# Designing a minibinder against a Hahella chejuensis prolyl 4-hydroxylase domain protein

The target was the prolyl 4-hydroxylase alpha subunit Fe(2+) 2OG dioxygenase domain-containing protein of Hahella chejuensis.

Target sequence: MSPASLTYMRFQQRPVQRLFAGYAASLTPDPPHEMLCQDMLLTALREQQYLRPHTDKGTGVKRHVCIVFYLSPDWREEDEGGLKIETPPGETIILSALFNRCIIFKPNLLHSVTPFARSAAGKVRYSQTIWYA

Starting binder sequence: MIYVFDVSVKKKKDGDFILRIDVRADNDDIKPTDFDIKDPKFKKEINDILKELEKYKNVDDSPLSKFSLVLFLFILLLESFFENSFRPFVYRRS

The predicted pose of the binder on its target:
Amino acid sequence: MSPASLTYMRFQQRPVQRLFAGYAASLTPDPPHEMLCQDMLLTALREQQYLRPHTDKGTGVKRHVCIVFYLSPDWREEDEGGLKIETPPGETIILSALFNRCIIFKPNLLHSVTPFARSAAGKVRYSQTIWYA
Amino acid sequence: MIYVFDVSVKKKKDGDFILRIDVRADNDDIKPTDFDIKDPKFKKEINDILKELEKYKNVDDSPLSKFSLVLFLFILLLESFFENSFRPFVYRRS
């Protein structure tokens, strides 16, 4: 079994998933009876791969909270490829994808992954995303 | 609101570990929190993970192998905190 597969199983089987569900519930002003992990995704982005501005809509289920872990140990601020989030009233924040950084936000906010700078040539931007609904 | 957590672990001279969590909520910095890891069980697990990570130091492997182990370390440290200190949101039901 690959190390990536072991990480995925660990997130599904460990009390940490329950802890993150608790954080997710604290961000929702009117949470459902029990907030559940709806999906998990491990992403690997290479140079010239980026995500256009979007919101995360689950099919038939409204996602309340998004949690992203960044897993690239050689990632530097100057590499760019940051998580860009637009917050009302029209403010924008860009958060670097630094190693062992965890970002928790509402996925209904418009967000994107910015293009990589040249200093990121040959690097892979790894992230683990978890959605709660 | 946007939370940002920056997490690191450092080994002390006496063999104990410090888990440091830096938290921001939107643009407001929240004081870093350090957790001393002294329990021999968790120290052994941390050392086992660090030894496993060393196997990948000089190998042309995918970083995902290393990160599975680092995330496992992070999860173990949160479980130690979770079981022994604080559970404000995960187990409360009305």

All structures were computed models, and every binding outcome was a prediction drawn from them rather than a measurement.

## Candidate 1

F72→H/F74→Q/L78→F/F89→M left predicted binding essentially unchanged, so the starting design remained the template, the best design so far. In the binder's second helix, F74 had rested against target F69. Glutamine kept that contact and added hydrogen bonds to target N100 and the backbone of Y70. Binder F78 traded target L19 for F69 and C102, H72 loosened the contact with target R10, and loop residue M89 only grazed the target. Gains and losses may have cancelled.

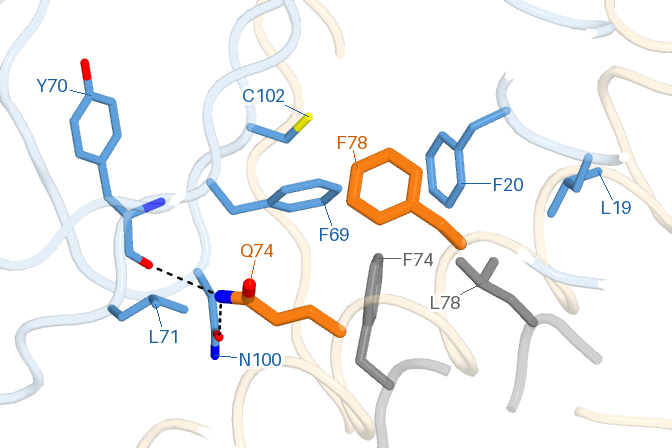
Binder F74→Q/L78→F near target F69, Y70, N100 and C102, with old side chains gray, new ones orange and target residues blue. In every panel, a dashed line is a polar contact in that particular model; only those that persist from model to model count as bonds in the text.

## Candidate 2

Predicted binding improved with Y3→F/V7→M/V9→Y/F67→L, which became the template. The binder's first strand paired with the target through backbone hydrogen bonds, and these survived a shift in pose. On that strand, F3 added target Y23 and S26 to the tyrosine's contacts with L27 and I104, M7 settled against target N100, and Y9 stayed clear. In the second helix, L67 reached target L42 as well as L71. Broader packing probably helped, though no single replacement could be credited.

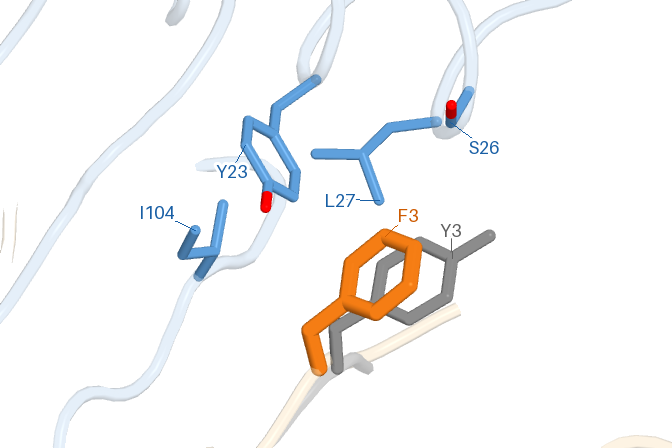
Binder Y3→F beside target Y23, S26, L27 and I104.

## Candidate 3

R24→D/L64→V/L71→V/F72→Y reduced predicted binding and was discarded. D24, on the binder's second strand, removed a positive charge near target R101 but formed no salt bridge. In the second helix, V64 still met target L42, Y72 still met target R10, and V71 retained leucine's partners, including target F11 and F69. Shorter valines may have filled the space less well, but the contacts offered no clear explanation.

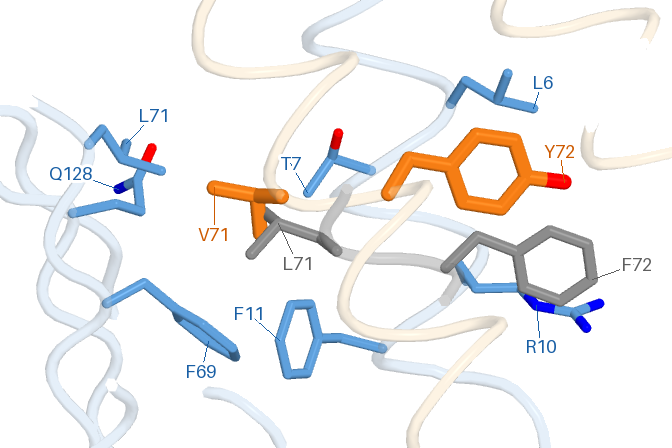
Binder L71→V/F72→Y with target T7, R10, F11 and F69.

## Candidate 4

With F5→Y/L67→K/F72→W/F81→Y, predicted binding was reduced, and the template stood. The pose shifted, and binder residues 3 and 5 on the first strand both lost target Y23. In the second helix, K67 left target L42 and L71 for F99, suggesting that a charged side chain suited the leucine patch poorly. Binder W72 gained target V16, while Y81 lost an already faint contact with target Y23.

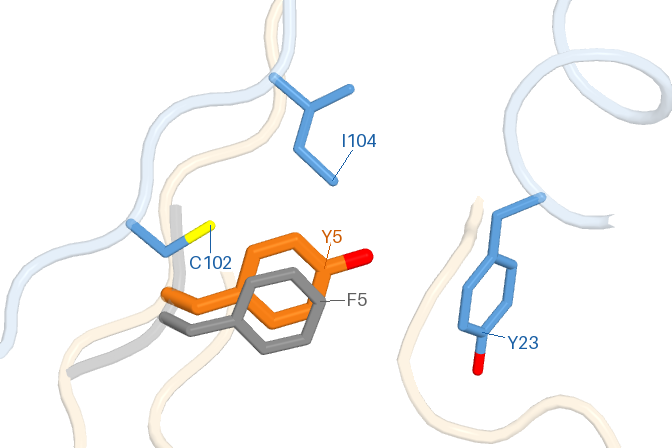
Binder F5→Y near target Y23, C102 and I104.

## Candidate 5

F72→Q/F74→Q greatly improved predicted binding, and both glutamines entered the template. Binder Q72 only brushed target R10, where phenylalanine had lain against it. Binder Q74 gave up contacts with target R101 and C102, stayed against F69 and N100, and hydrogen-bonded to N100 and the Y70 backbone. An amide can satisfy polar groups that a phenyl ring merely covers, a plausible source of the gain. Yet Q74 had made the same bonds in candidate 1 without a net benefit, so the accompanying residues evidently mattered.

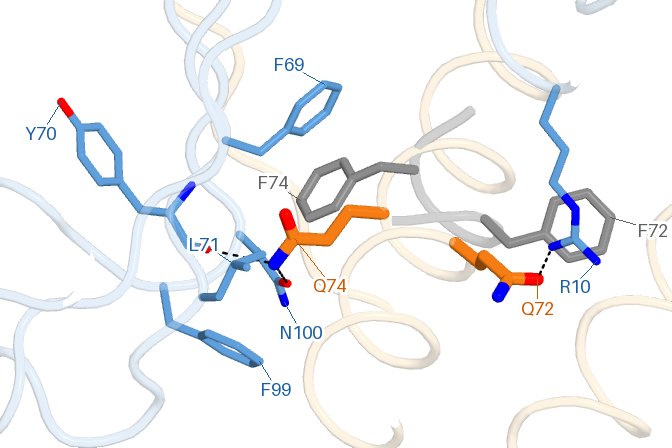
Binder F72→Q/F74→Q near target R10, F69, Y70 and N100, with the old binder laid onto the new pose.

## Candidate 6

The pair D6→S/F82→L sharply reduced predicted binding and was not kept. On the binder's first strand, D6 had formed a salt bridge with target R101, whereas serine offered only an uncharged hydrogen bond. L82, in the second helix, still touched target L19 as phenylalanine had. Losing the charge pair seemed the likelier cause, although the smaller side chain at 82 could have contributed.

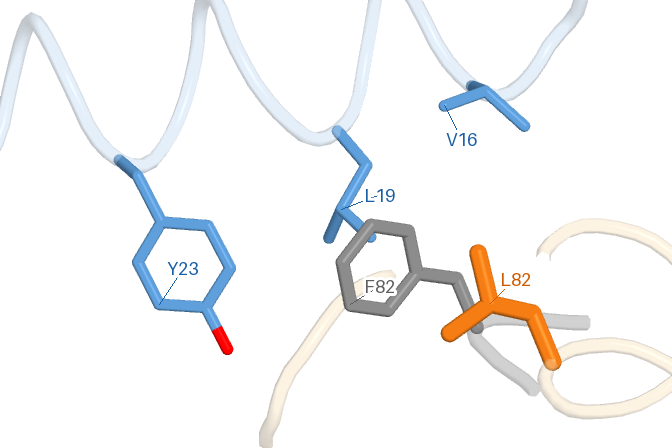
Binder F82→L beside target V16, L19 and Y23.

## Candidate 7

After M1→L/M7→K/S62→V/L71→H, predicted binding was greatly reduced, and the template was retained. The binder could not be placed reliably, so only the former contacts offered clues. Binder M1 had met target L27, M7 had met target N100, and loop residue S62 had met target Y126. Binder L71 had nestled against target F69, L71 and Q128, a largely nonpolar site that may have disfavored histidine.

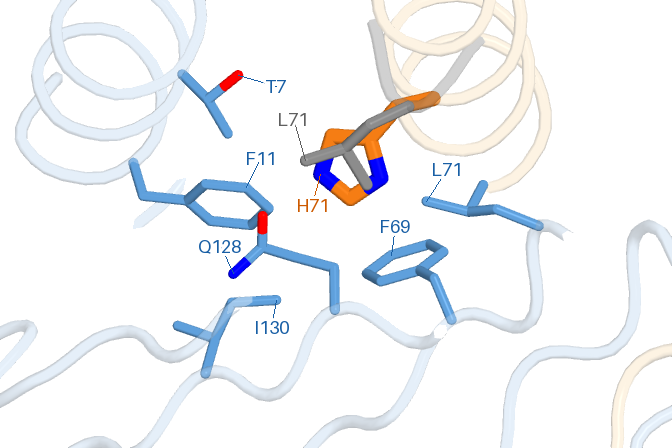
Binder L71→H with target T7, F11, F69, L71 and Q128.

## Candidate 8

F3→Y/F89→Y made no appreciable difference to predicted binding and was not adopted. Binder Y3 preserved the backbone pairing with target I104 and the contact with Y23, and also touched the L27 and I104 side chains. Loop position 89 stayed off the target with either ring. Position 3 thus appeared to accept both aromatics, which cast doubt on Y3→F as the source of candidate 2's gain.

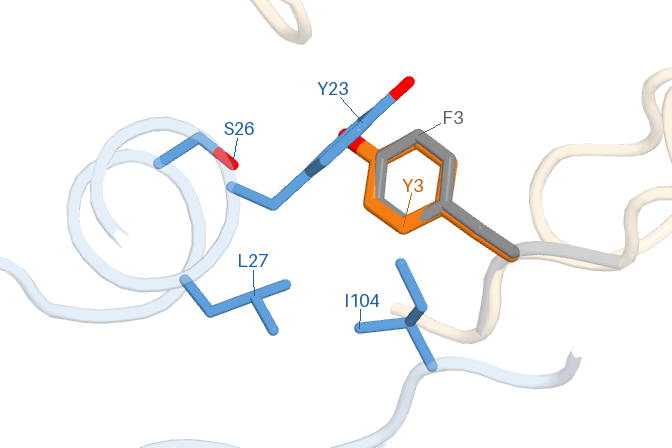
Binder F3→Y among target Y23, S26, L27 and I104.

## Candidate 9

Improved predicted binding followed I75→L/F82→Y/F89→I/R92→I, and all were carried into the template. In the second helix, L75 kept target F11 and exchanged F69 for V16 and F20, while Y82 maintained the contact with target L19. In the binder's terminal loop, I89 reached target G22 and Y23, which phenylalanine had not engaged, and I92 lost a marginal contact with target S26. Better coverage of the target's nonpolar helical surface was a reasonable explanation for the group's effect.

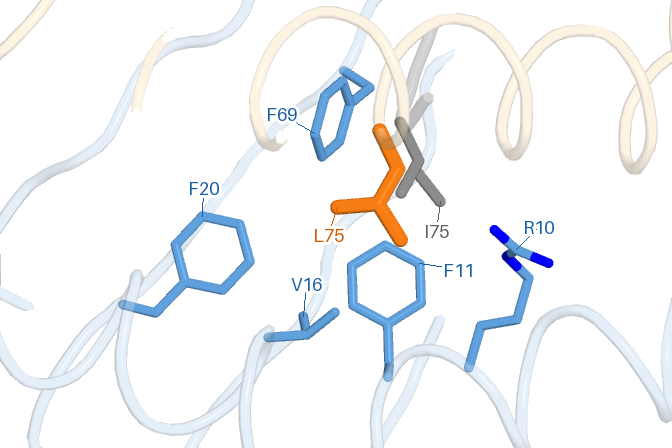
Binder I75→L near target F11, V16, F20 and F69.

## Candidate 10

S68→W/L71→Y/Q72→Y/Q74→H left predicted binding much reduced, and the set was dropped. These larger second-helix residues did find new partners: W68 reached target A4 and L42, Y71 reached target M40 and I130, and Y72 hydrogen-bonded to target R14. However, Y71 lost target F11, and H74 lost the bond to the target Y70 backbone. The hydrogen bonds that binder S68 and Q72 made to target T7 in this template also vanished, as did the one from Q72 to the target P3 backbone. Added bulk apparently could not replace well-placed polar groups.

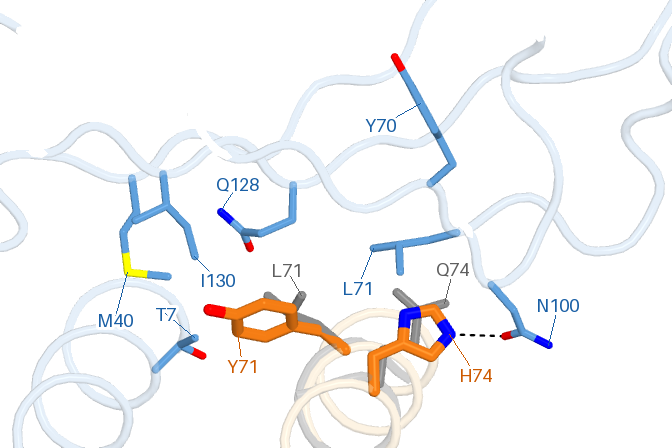
Binder L71→Y/Q74→H with target M40, Y70, N100, Q128 and I130.

## Candidate 11

Predicted binding was strongly reduced by F3→M/F5→W/S65→M/E79→I, leaving the template in place. The first strand kept its backbone pairing at 3 and 5, but M3 retained only target L27 of the ring's packing partners, and W5 no longer nestled against target C102. In the second helix, M65 still met target P3, whereas I79 drew back from target V16 and L19. Strand pairing therefore seemed insufficient without close side-chain packing.

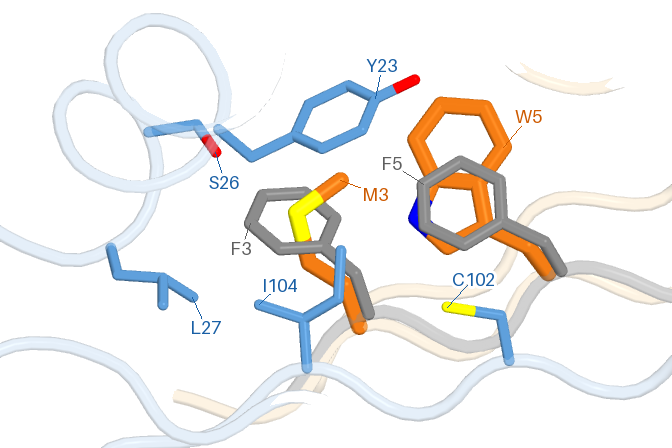
Binder F3→M/F5→W near target Y23, L27, C102 and I104.

## Candidate 12

L76→S/L78→Y, both in the second helix, markedly reduced predicted binding and was rejected. S76 lost leucine's contact with target R10, and the salt bridge from E45, in the binder's first helix, moved from target R10 to R14. Binder Y78 gained target C102 and a hydrogen bond to the N100 backbone but released L19. Either the lost packing against the arginine or a hydroxyl beside target F20 and F69 could have been costly.

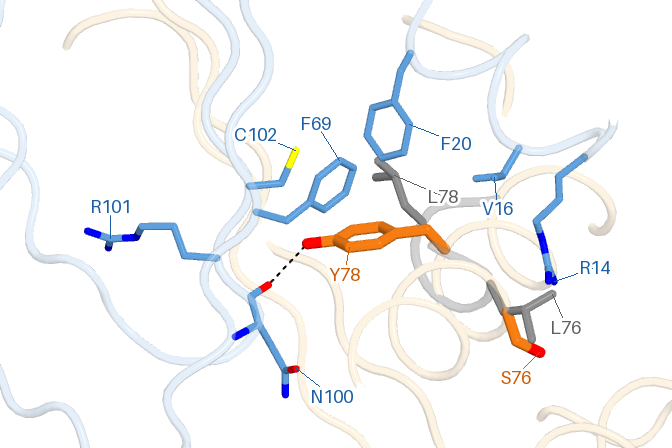
Binder L76→S/L78→Y with target R14, F20, F69, N100 and C102.

## Candidate 13

For S68→A/V90→L, predicted binding was about unchanged, and so the template stayed. Binder A68 kept the contact with target P3 and the backbone hydrogen bond to T7, and also touched A4. Loop position 90 remained away from the target. Because that bond came from the binder's main chain, the serine hydroxyl appeared dispensable.

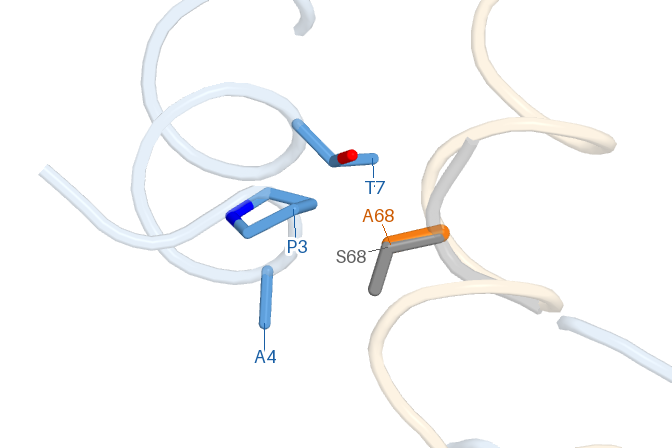
Binder S68→A beside target P3, A4 and T7.

## Candidate 14

E45→D/L67→F/Q74→L/F81→L brought a large reduction in predicted binding and was set aside. Binder D45 lost the salt bridge with target R10, presumably because aspartate was too short. Binder L74 still lay against target F69 and N100 but could form neither of glutamine's hydrogen bonds. Binder F67 and L81 had the same partners as their predecessors, which pointed toward the polar losses without distinguishing between them.

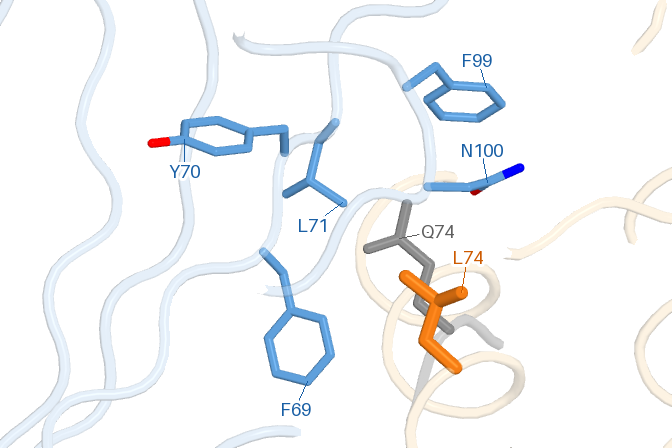
Binder Q74→L near target F69, Y70 and N100.

## Candidate 15

Predicted binding held roughly steady with F5→I/V90→L, and neither replacement was kept. Binder I5 lost target I104 but retained Y23, C102 and the backbone pairing, while loop residue L90 now reached target G22. A branched hydrophobic residue could apparently stand in for the ring at 5, although the new loop contact might have masked a small cost.

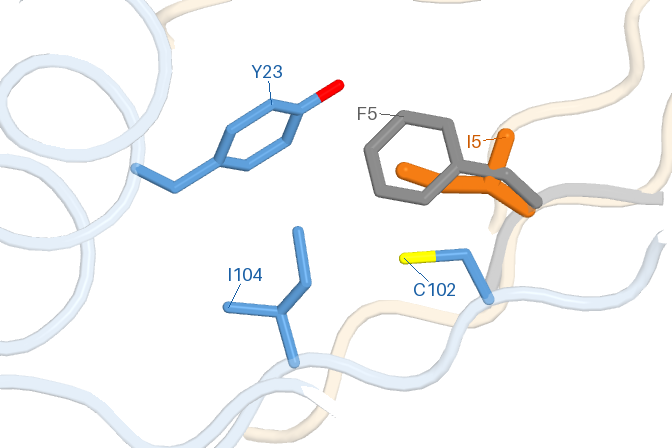
Binder F5→I with target Y23, C102 and I104.

## Candidate 16

V4→L/R24→Q/L71→I/Q74→E severely reduced predicted binding, and the template was unaffected. No dependable complex emerged. Binder V4 had fitted against target L95 and R101, and R24 had sat near the like charge of R101. Isoleucine altered the branching at binder position 71, while glutamate at 74 lacked glutamine's hydrogen-bond donor and probably put a charge beside target F69. Responsibility could not be assigned.

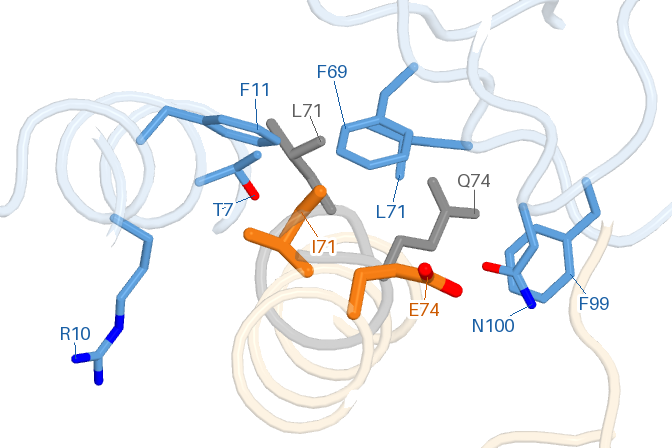
Binder L71→I/Q74→E near target T7, F11, F69 and N100.

## Candidate 17

Predicted binding was again greatly reduced with V4→L/F5→A/L71→K/I89→T, which was abandoned. The binder's placement was too uncertain to interpret. Alanine removed the ring that had covered target Y23, C102 and I104, and threonine made the binder residue facing target G22 and Y23 more polar. Lysine introduced a charge where leucine had met target F11 and F69. Any of these, or the larger binder residue at 4, might have disrupted the fit.

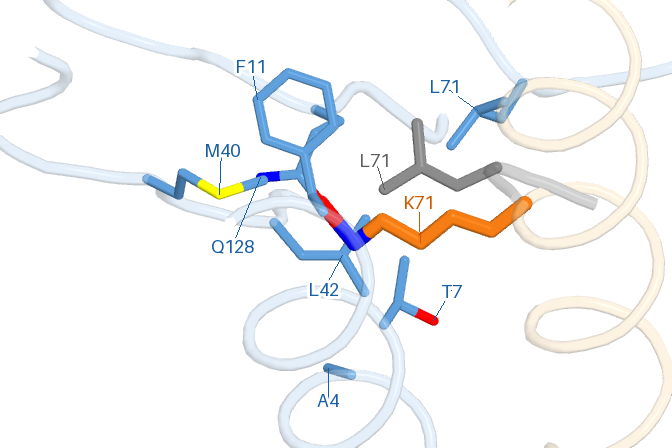
Binder L71→K with target T7, F11, M40, L71 and Q128.

## Candidate 18

The combination F3→Y/S65→P/Q74→F/F86→G reduced predicted binding and was not retained. Binder Y3 traded packing against target I104 for a hydrogen bond to S26, P65 still touched target P3, and loop residue G86 gained a backbone bond to target Y23. Binder F74 spread onto target L71 and F99 but forfeited glutamine's hydrogen bonds. Since tyrosine at 3 had been tolerated earlier, position 74 was a likely contributor, although proline and glycine could also have disturbed the binder's backbone.

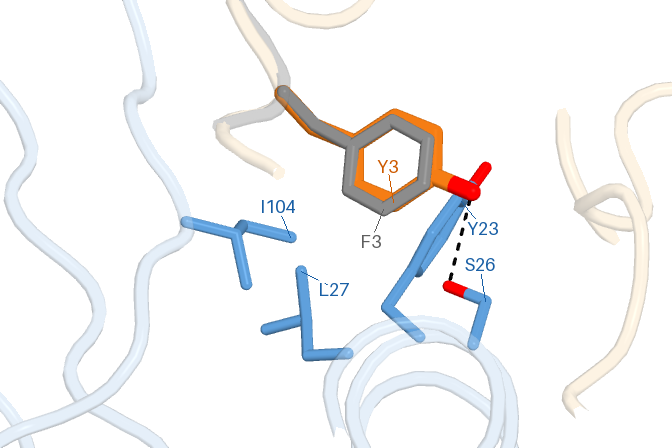
Binder F3→Y beside target Y23, S26, L27 and I104.

## Candidate 19

D6→W/F81→I steeply reduced predicted binding, so the template was kept. The modeled binder adopted no trustworthy position. Binder F81 had only skimmed target Y23, whereas D6 had supplied the salt bridge to target R101, which tryptophan could not form. Together with candidate 6, this suggested that the negative charge mattered, though neither replacement at 6 was tested alone.

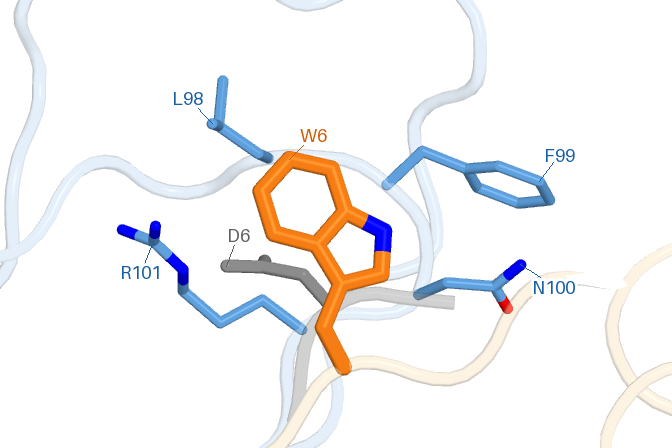
Binder D6→W near target L98, F99, N100 and R101.

## The final design and the target's preferences

Candidate 9 was the best overall, with a confidently modeled interface and greatly improved predicted binding relative to the start. It combined Y3→F/V7→M/V9→Y/F67→L, F72→Q/F74→Q and I75→L/F82→Y/F89→I/R92→I.

Final binder sequence: MIFVFDMSYKKKKDGDFILRIDVRADNDDIKPTDFDIKDPKFKKEINDILKELEKYKNVDDSPLSKLSLVLQLQLLLLESFYENSFRPIVYIRS

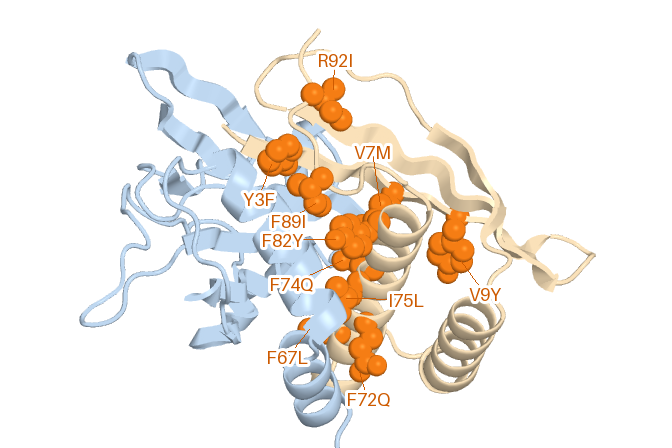
The final complex, with the target pale blue, the binder pale orange and side chains that differ from the start as orange spheres.

The predictions favored a binder strand paired with target N100, C102 and I104, carrying an aromatic at 3, phenylalanine or isoleucine at 5, and aspartate at 6 facing target R101. Along the binder's second helix, they favored leucines at 67, 71, 75 and 78 against the nonpolar surface formed by target F11, F20, L42, F69 and L71, and a small residue at 68. Glutamines at binder positions 72 and 74 supplied hydrogen bonds to target P3, T7, Y70 and N100. Binder E45 and L76 engaged target R10, and I89 covered target G22 and Y23.

Most of these preferences were inferred from grouped replacements. With that caveat, the predictions argued against removing the charge at binder position 6, shortening E45, replacing L71 or Q74, and crowding the helix with larger rings. Extra contacts were a poor guide when they came at the expense of salt bridges and hydrogen bonds.